# Designing a minibinder against a Streptomyces DciA family protein

The surface this binder covers on its target, a DciA family protein from Streptomyces, is mostly helical. It combines alanine, valine and leucine side chains with a tryptophan and several polar or charged groups. The binder is a helical miniprotein of 78 residues.

Target sequence: MTMALSRPDWFDDLDAWWRTALGVEASSHLEPLGVDTEGRLHLRGITVAWAAQATVLSAALTARLNAALPPPAQITGIVVRPAPE

Starting binder: QDAAFDIFERLQARFYARFRRRNGDDDEDAEEALAEVVEEIPEEEIEELRRLVDGPGLDQFHRIFLEVLLRLIRRRRA

Predicted starting complex, target first:
Amino acid sequence: MTMALSRPDWFDDLDAWWRTALGVEASSHLEPLGVDTEGRLHLRGITVAWAAQATVLSAALTARLNAALPPPAQITGIVVRPAPE
Amino acid sequence: QDAAFDIFERLQARFYARFRRRNGDDDEDAEEALAEVVEEIPEEEIEELRRLVDGPGLDQFHRIFLEVLLRLIRRRRA
């Protein structure tokens, strides 16, 4: 355990927005966990393949999310955690 | 509509196959799998991708994936 995560005020809106922004399939396979002290959003992929796909898309997802978040909310990046199994 | 989803499925399946072939479980394997898809995509599919990425019927995740592929293709073949 090397990283502390927090849930900013906008984070509750993220869960509902996440399904709308990404569609049902992607939002059900990528779970937002929280934001670290460097401002990065942590995601967990339900499978190794989904985690790998989110990893290669992380820069584009960061840009898309920042465009949708209400100012001054913003993230500095995305960290994808490996699937538990 | 159907064509855009079909090209997405084909490219996603190639990515997963490359990733799995590498016994992939880390970021380097994922990035290398994507690079292989980019290197192997024939010009005909690049043109198909260009026509279809902005088309109706794609959800945002599918569109993001295809846009990332197009960006990488342009950088390698510029």

All structures and binding outcomes here are computed rather than measured. Each variant is compared with the parent sequence, meaning the best design up to that point, and every substitution is in the binder.

## Around target Gln53 and Val56

The predicted effect of Gln12Tyr on binding is strongly unfavorable. In the parent, Gln12 on helix 1 rests against target Gln53 and hydrogen bonds to it. The variant has no reliably modelled binding mode. A bulky, rigid phenol probably cannot reproduce that pairing of two amides, and Gln12 stays.

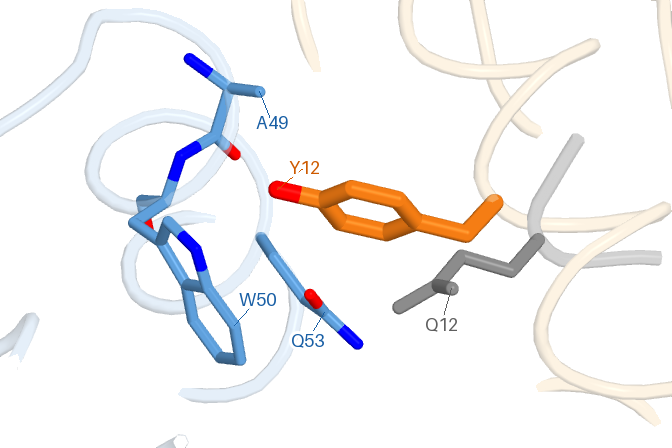
Gln12Tyr near target Ala49, Trp50 and Gln53, with the old side chain gray, the new one orange and target residues blue. The close-ups each come from a single predicted structure, whose polar contacts are dashed; the text goes by what most predictions agree on, which may be fewer bonds.

Re Phe61Ile: this variant is predicted to bind more loosely. Phe61, on helix 4, sits among target Ala26, Leu30, Trp50, Gln53 and Leu57. With isoleucine the complex becomes uncertain. A shorter, branched side chain likely fails to span a pocket that suits a flat ring, so the parent is kept.

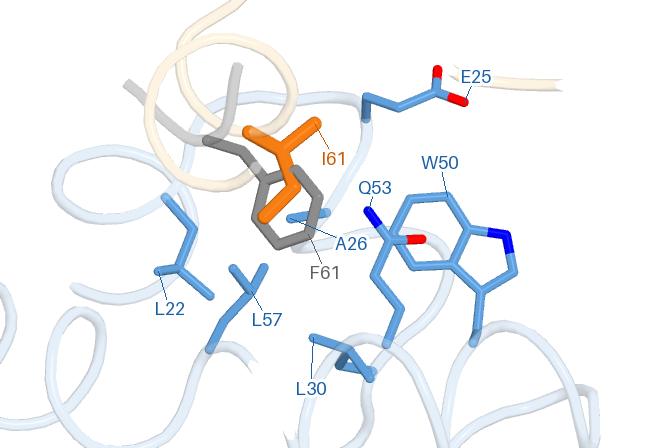
Phe61Ile with target Leu22, Glu25, Ala26, Leu30, Trp50, Gln53 and Leu57.

As a result of Glu31Asp, computed affinity decreases. Glu31 on helix 2 only grazes target Val56, and the variant cannot be placed with confidence. So faint a contact does not explain the loss, though aspartate is generally less comfortable in a helix. Glu31 is retained.

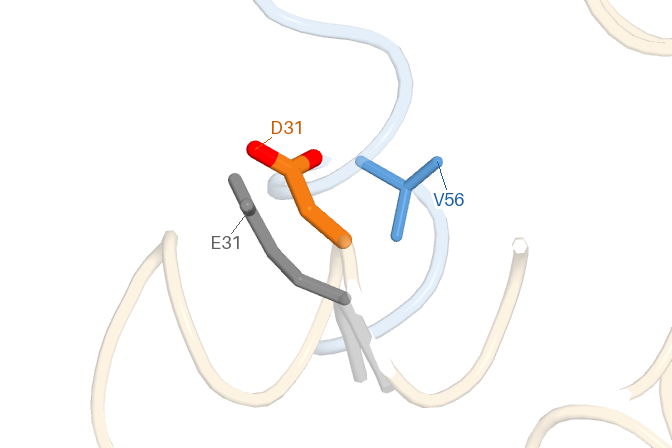
Glu31Asp beside target Val56.

For Glu31Leu + His62Tyr, the predicted effect is unfavorable. Both original residues are peripheral, with Glu31 brushing target Val56 and His62 on helix 4 brushing target Glu25. No dependable complex emerges, and these weak contacts do not reveal which substitution is responsible. Neither is kept.

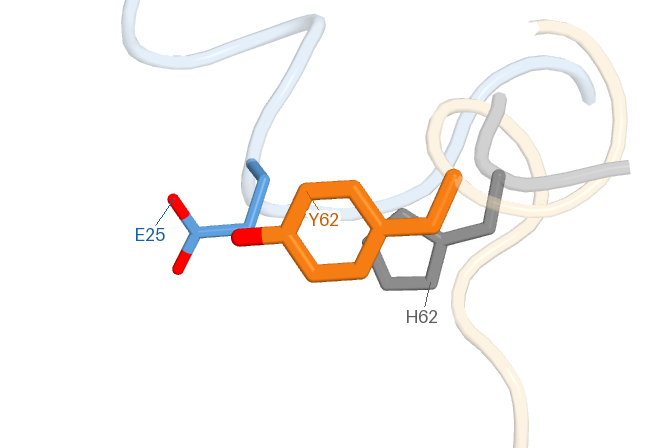
His62Tyr beside target Glu25.

## Helix 4 and the face around target Arg64

With Tyr16Leu + Ile64Tyr, the binder is expected to hold the target much more loosely. In the parent, Tyr16 on helix 1 lies against target Ala49, while Ile64 on helix 4 meets target Leu57 and Arg64. The variant's placement is uncertain. Tyrosine may crowd the space isoleucine fills, but the two substitutions cannot be judged separately, and both are dropped.

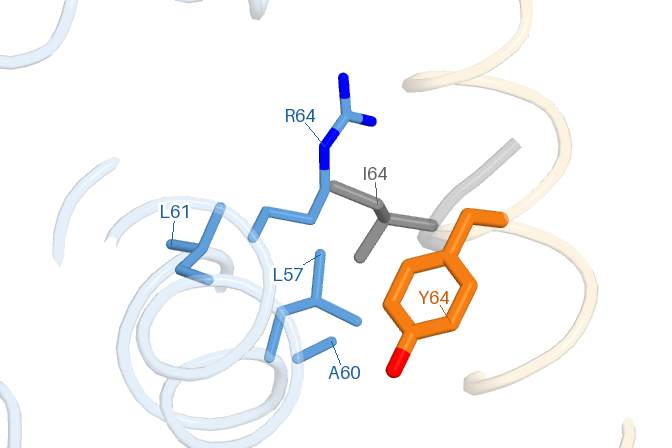
Ile64Tyr with target Leu57, Ala60, Leu61 and Arg64.

Phe61Ala + Glu67Leu makes predicted affinity fall sharply. Alanine removes the ring from the pocket by target Trp50, and leucine cannot form the salt bridge that binder Glu67 makes with target Arg64. The model finds no convincing complex. Either loss could matter, and the parent stands.

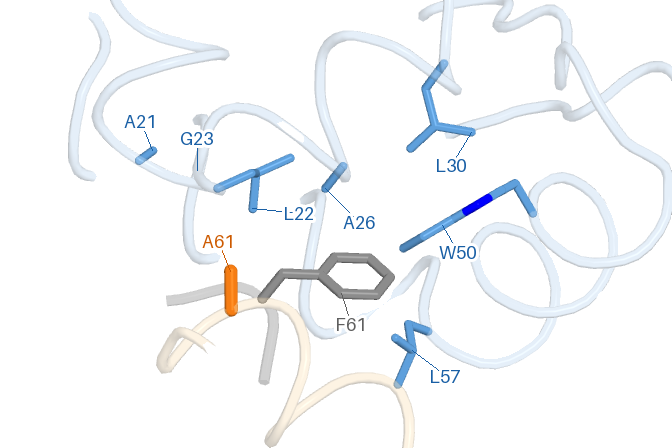
Phe61Ala with target Ala21, Leu22, Gly23, Ala26, Leu30, Trp50 and Leu57.

The computed effect of Gln60Glu on binding is favorable. Gln60 on helix 4 touches target Ala21 and hydrogen bonds to target Arg64. Glutamate makes that a salt bridge, lies against target Trp17, Ala21 and Leu22, and forms backbone hydrogen bonds with Ala21 and Leu22. Nearby, binder Asp59 reaches target Gly23 and binder Phe61 reaches target Leu22, although binder Arg63 comes close to the like-charged Arg64.

Adding a negative charge with the same reach plausibly seats this end of the helix better. This variant becomes the parent sequence.

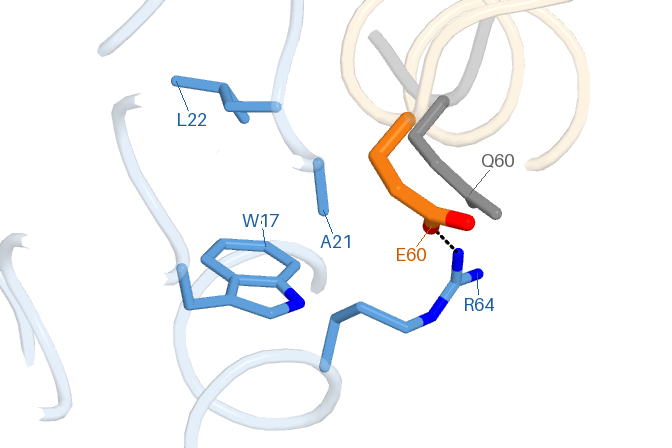
Gln60Glu with target Trp17, Ala21, Leu22 and Arg64.

Re Phe61Leu: predicted binding is far looser. In the new parent, Phe61 contacts target Leu22, Ala26, Leu30, Trp50, Gln53 and Leu57, and its backbone hydrogen bonds to Leu22. Leucine gives no trustworthy complex. Taken with the isoleucine result, this suggests that the pocket needs the size and shape of the ring as well as hydrophobicity. Phe61 stays.

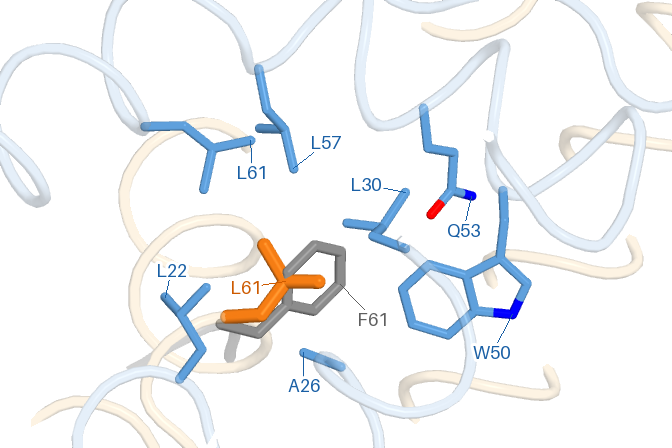
Phe61Leu with target Leu22, Ala26, Leu30, Trp50, Gln53, Leu57 and Leu61.

## Helices 1 and 2 against the target surface

As a result of Tyr16Val, predicted affinity increases. Valine keeps the contact that tyrosine makes with target Ala49, and across the interface binder Glu60 now also leans on target Arg64. A compact nonpolar group seems sufficient against this alanine, though the contacts do not clearly account for the gain. Val16 is carried forward.

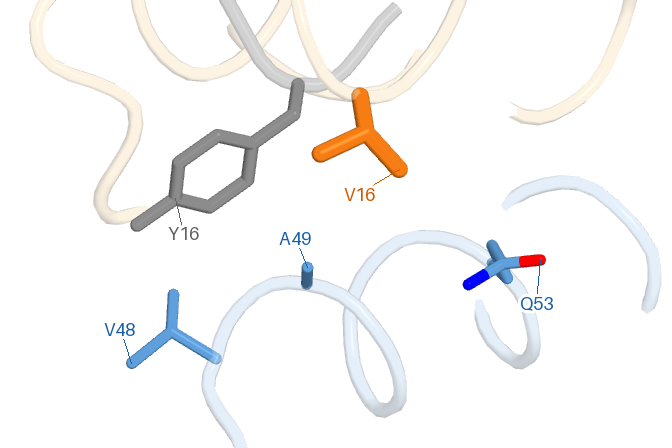
Tyr16Val with target Val48, Ala49 and Gln53.

The modelled effect of Asp27Ala is unfavorable. Asp27 on helix 2 rests on target Thr55, whereas alanine only skims Thr55 and Ser58. The neighborhood shifts too. Binder Phe19 loses target Val48 and Ala49, binder Arg20 picks up Val48, and binder Ala30 moves from target Ala52 to Thr55 and Val56. Alanine may be too short to hold this edge in place, and it is not adopted.

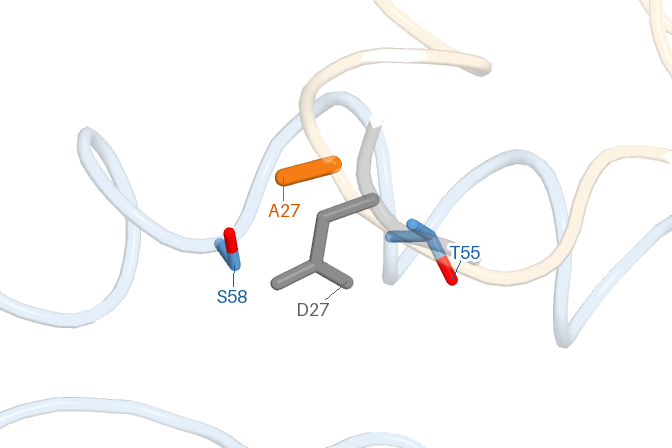
Asp27Ala near target Thr55 and Ser58, with the old binder laid onto the new pose.

With Val16Asp + Leu34Asp, expected binding is much looser. Val16 covers target Ala49, and Leu34 on helix 2 covers target Val56. The variant has no well-defined place on the target. Burying carboxylates against nonpolar side chains is usually costly, which probably explains the result, though the share of each is unknown. Both are discarded.

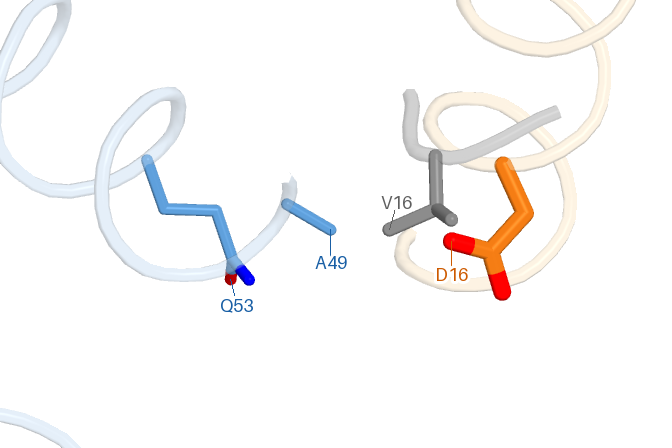
Val16Asp near target Ala49 and Gln53, with the variant laid onto the earlier design's pose.

Glu9Arg + Glu39Asp raises computed affinity. Glu9 on helix 1 has no lasting contact with the target, but arginine there forms a salt bridge with target Glu25. Position 39 on helix 2 makes no persistent contact with either side chain. The new charge pair is a plausible explanation, but it is not tested alone. Both substitutions enter the parent sequence.

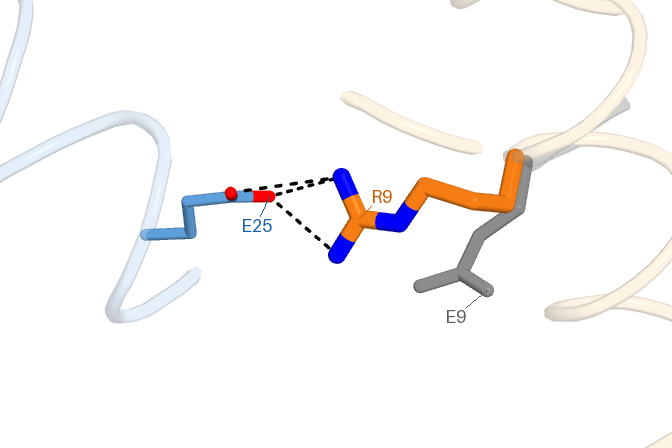
Glu9Arg beside target Glu25.

## The start of helix 4 and the patch around target Ala52

The predicted effect of Glu60Ser is unfavorable. Serine still touches target Leu22, but gives up the salt bridge to target Arg64, the contacts with target Trp17 and Ala21, and the backbone hydrogen bonds. Binder Phe61 also loses target Leu22 and Leu30. Binder His62 gains a hydrogen bond to target Glu25 and binder Arg63 moves away from Arg64, evidently without making up the difference. Serine appears to lack the needed reach and charge, so Glu60 stays.

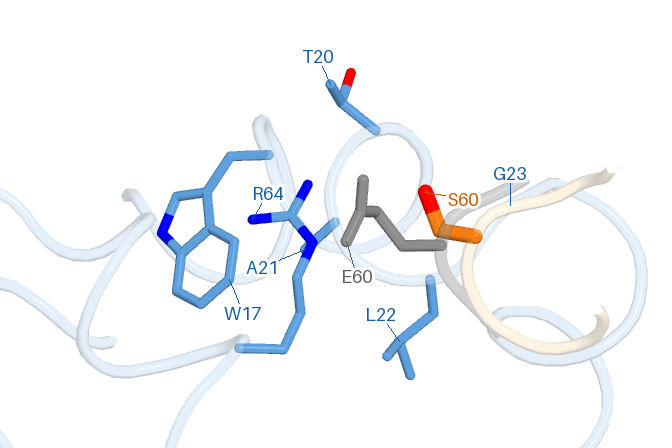
Glu60Ser with target Trp17, Thr20, Ala21, Leu22, Gly23 and Arg64.

Re Ala30Phe + Phe65Ile: the model predicts far looser binding. Binder Ala30 on helix 2 sits against target Ala52, and Phe65 on helix 4 against target Leu57. No credible complex is found for the variant. The added ring could crowd a close approach while the removed ring could leave a gap, and the result cannot distinguish these. The parent is unchanged.

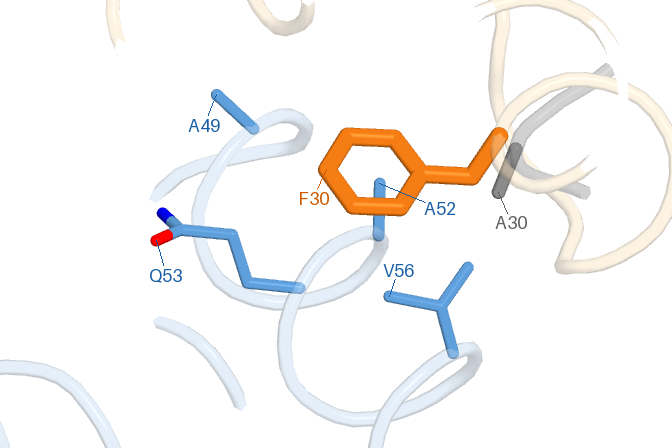
Ala30Phe near target Ala49, Ala52, Gln53 and Val56, with the variant laid onto the earlier design's pose.

As a result of Phe19Tyr + Glu60Asp, predicted affinity drops steeply. Tyr19 on helix 1 keeps phenylalanine's contacts with target Val48 and Ala52. Asp60 keeps target Leu22 and the Arg64 salt bridge, but loses Trp17, Ala21 and the backbone hydrogen bonds. Binder Ala30 and Ile64 part from target Ala52 and Ala60, respectively, while binder His62 gains a hydrogen bond to target Glu25.

Keeping the salt bridge is thus not enough to protect this variant. The shorter acid, the added hydroxyl or both may be at fault, and neither is kept.

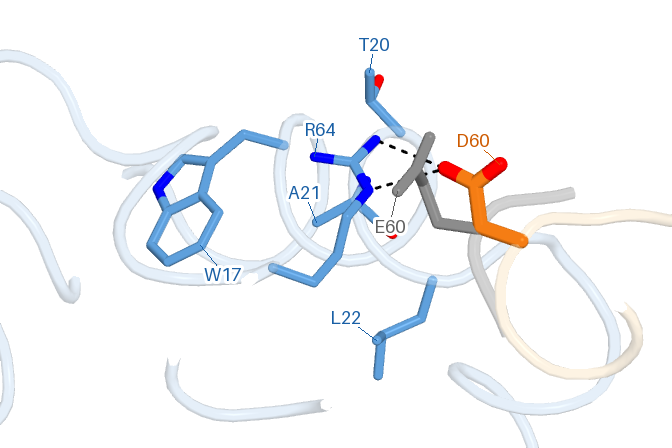
Glu60Asp with target Trp17, Thr20, Ala21, Leu22 and Arg64.

The computed effect of Phe15Met is strongly unfavorable. Phe15 on helix 1 spans target Ala52, Gln53 and Val56, and methionine no longer reaches Val56. Binder Ala30 slides from Ala52 to target Thr55, while binder Glu60 loses target Ala21 and its backbone hydrogen bond to target Leu22. The broad ring seems to steady the whole interface in a way that a flexible chain does not, and it is retained.

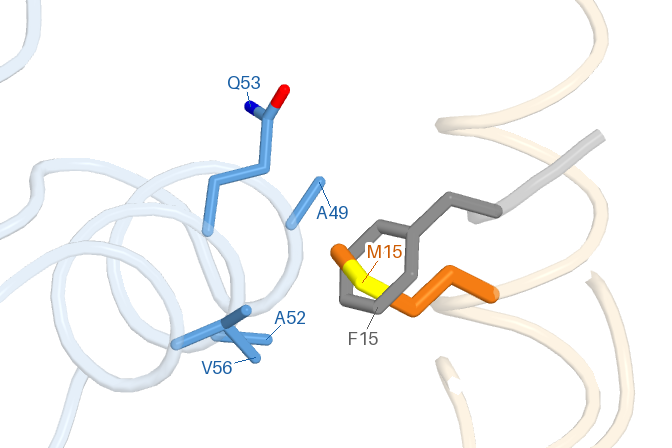
Phe15Met with target Ala49, Ala52, Gln53 and Val56.

## The loop before helix 4 and the helix 1–2 face

With Asp27Lys + Asp59Glu, the binder is predicted to hold the target more tightly. Lys27 keeps the contact with target Thr55 despite the reversed charge, which suggests that an acid is not required there. In the loop, Asp59 touches only target Gly23. The longer Glu59 also lies against target Val24 and hydrogen bonds to the backbone of Val24 and Glu25.

Binder His62 gains a hydrogen bond to target Glu25, while binder Glu60 gives up target Trp17 and its backbone bonds to Ala21 and Leu22. The new loop contacts may outweigh those losses, although neither substitution is tested alone. The pair becomes part of the parent sequence.

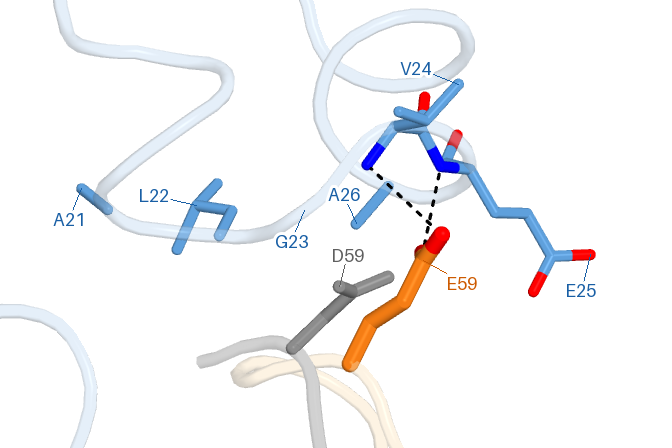
Asp59Glu with target Ala21, Leu22, Gly23, Val24, Glu25 and Ala26.

Phe15Val lowers predicted affinity. Valine holds on to target Val56 but loses Ala52 and Gln53. Its neighbors rearrange, with binder Val16 reaching Gln53 and binder Phe19 moving from target Val48 toward Thr55 and Val56. Binder Lys27 and Ala30 lose their contacts with Thr55 and Ala52, respectively. Like methionine, valine apparently cannot cover the whole patch, so Phe15 stays.

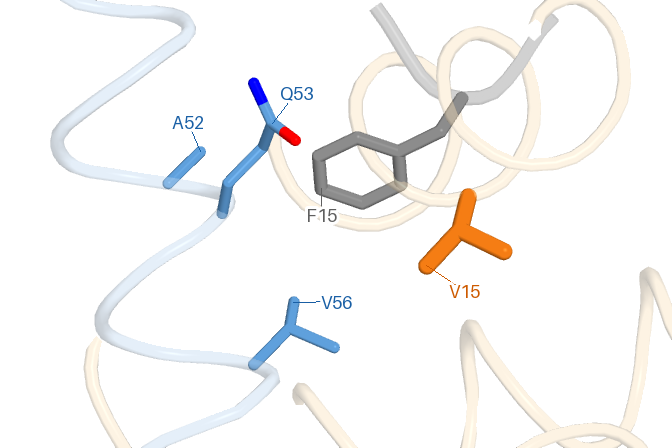
Phe15Val with target Ala52, Gln53 and Val56.

The predicted effect of Glu59Leu is unfavorable. Leucine touches target Gly23 but loses Val24, and its side chain cannot hydrogen bond to the target backbone. The bond from binder His62 to target Glu25 also disappears. Binder Glu60 regains a backbone bond to target Ala21 and binder Phe61 settles against target Leu22, but binder Arg63 again approaches target Arg64. This isolated substitution supports a role for the Glu59 carboxylate, and the parent is kept.

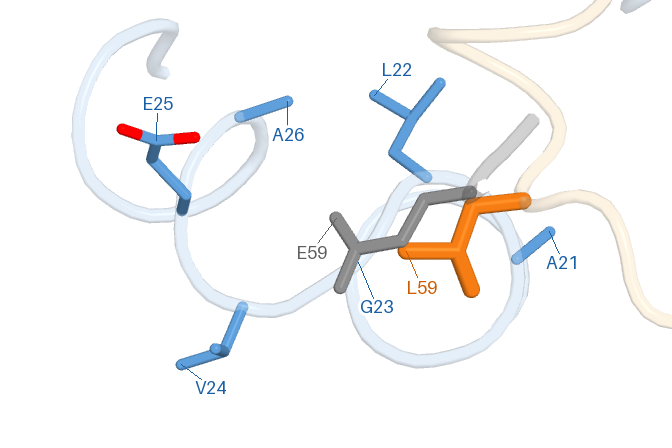
Glu59Leu with target Ala21, Leu22, Gly23, Val24, Glu25 and Ala26.

## The whole interface

The best design overall carries Glu9Arg + Tyr16Val + Asp27Lys + Glu39Asp + Asp59Glu + Gln60Glu. It is predicted to bind far better than the starting binder, and its interface is modelled with confidence.

Final binder: QDAAFDIFRRLQARFVARFRRRNGDDKEDAEEALAEVVDEIPEEEIEELRRLVDGPGLEEFHRIFLEVLLRLIRRRRA

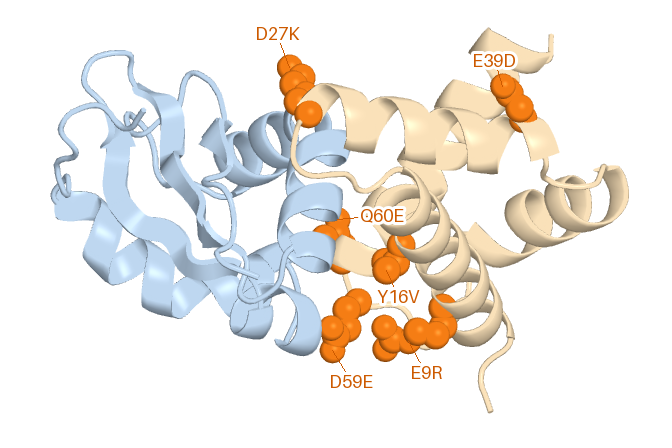
The final complex, with the target pale blue, the binder pale orange and the side chains that differ from the start as orange spheres.

The predictions favor an aromatic center, with binder Phe61 in the pocket by target Trp50 and Leu57, and binder Phe15 across target Ala52, Gln53 and Val56. Every nonaromatic replacement tried at these positions lowers predicted affinity. Binder Gln12 suits target Gln53, and a compact valine at binder position 16 suits target Ala49. Binder Phe19, Ala30, Leu34, Ile64, Phe65 and Val68 complete the nonpolar face, though none is tested by itself.

Around that center, the predictions favor polar side chains long enough to reach their partners. Binder Glu60 pairs with target Arg64, as does binder Glu67, and binder Glu59 meets the backbone of target Val24 and Glu25. Binder Arg9 against target Glu25 and binder Lys27 against target Thr55 also belong to the preferred design, each supported only as part of a double substitution.

By the same predictions, avoid shrinking the central rings, putting tyrosine at binder position 12, trimming positions 27 or 60 to very small residues, shortening Glu31 or making position 59 nonpolar. Acids facing target Ala49 and Val56 from binder positions 16 and 34, and extra bulk at binder positions 30 and 64, also look risky, though that evidence comes only from paired substitutions.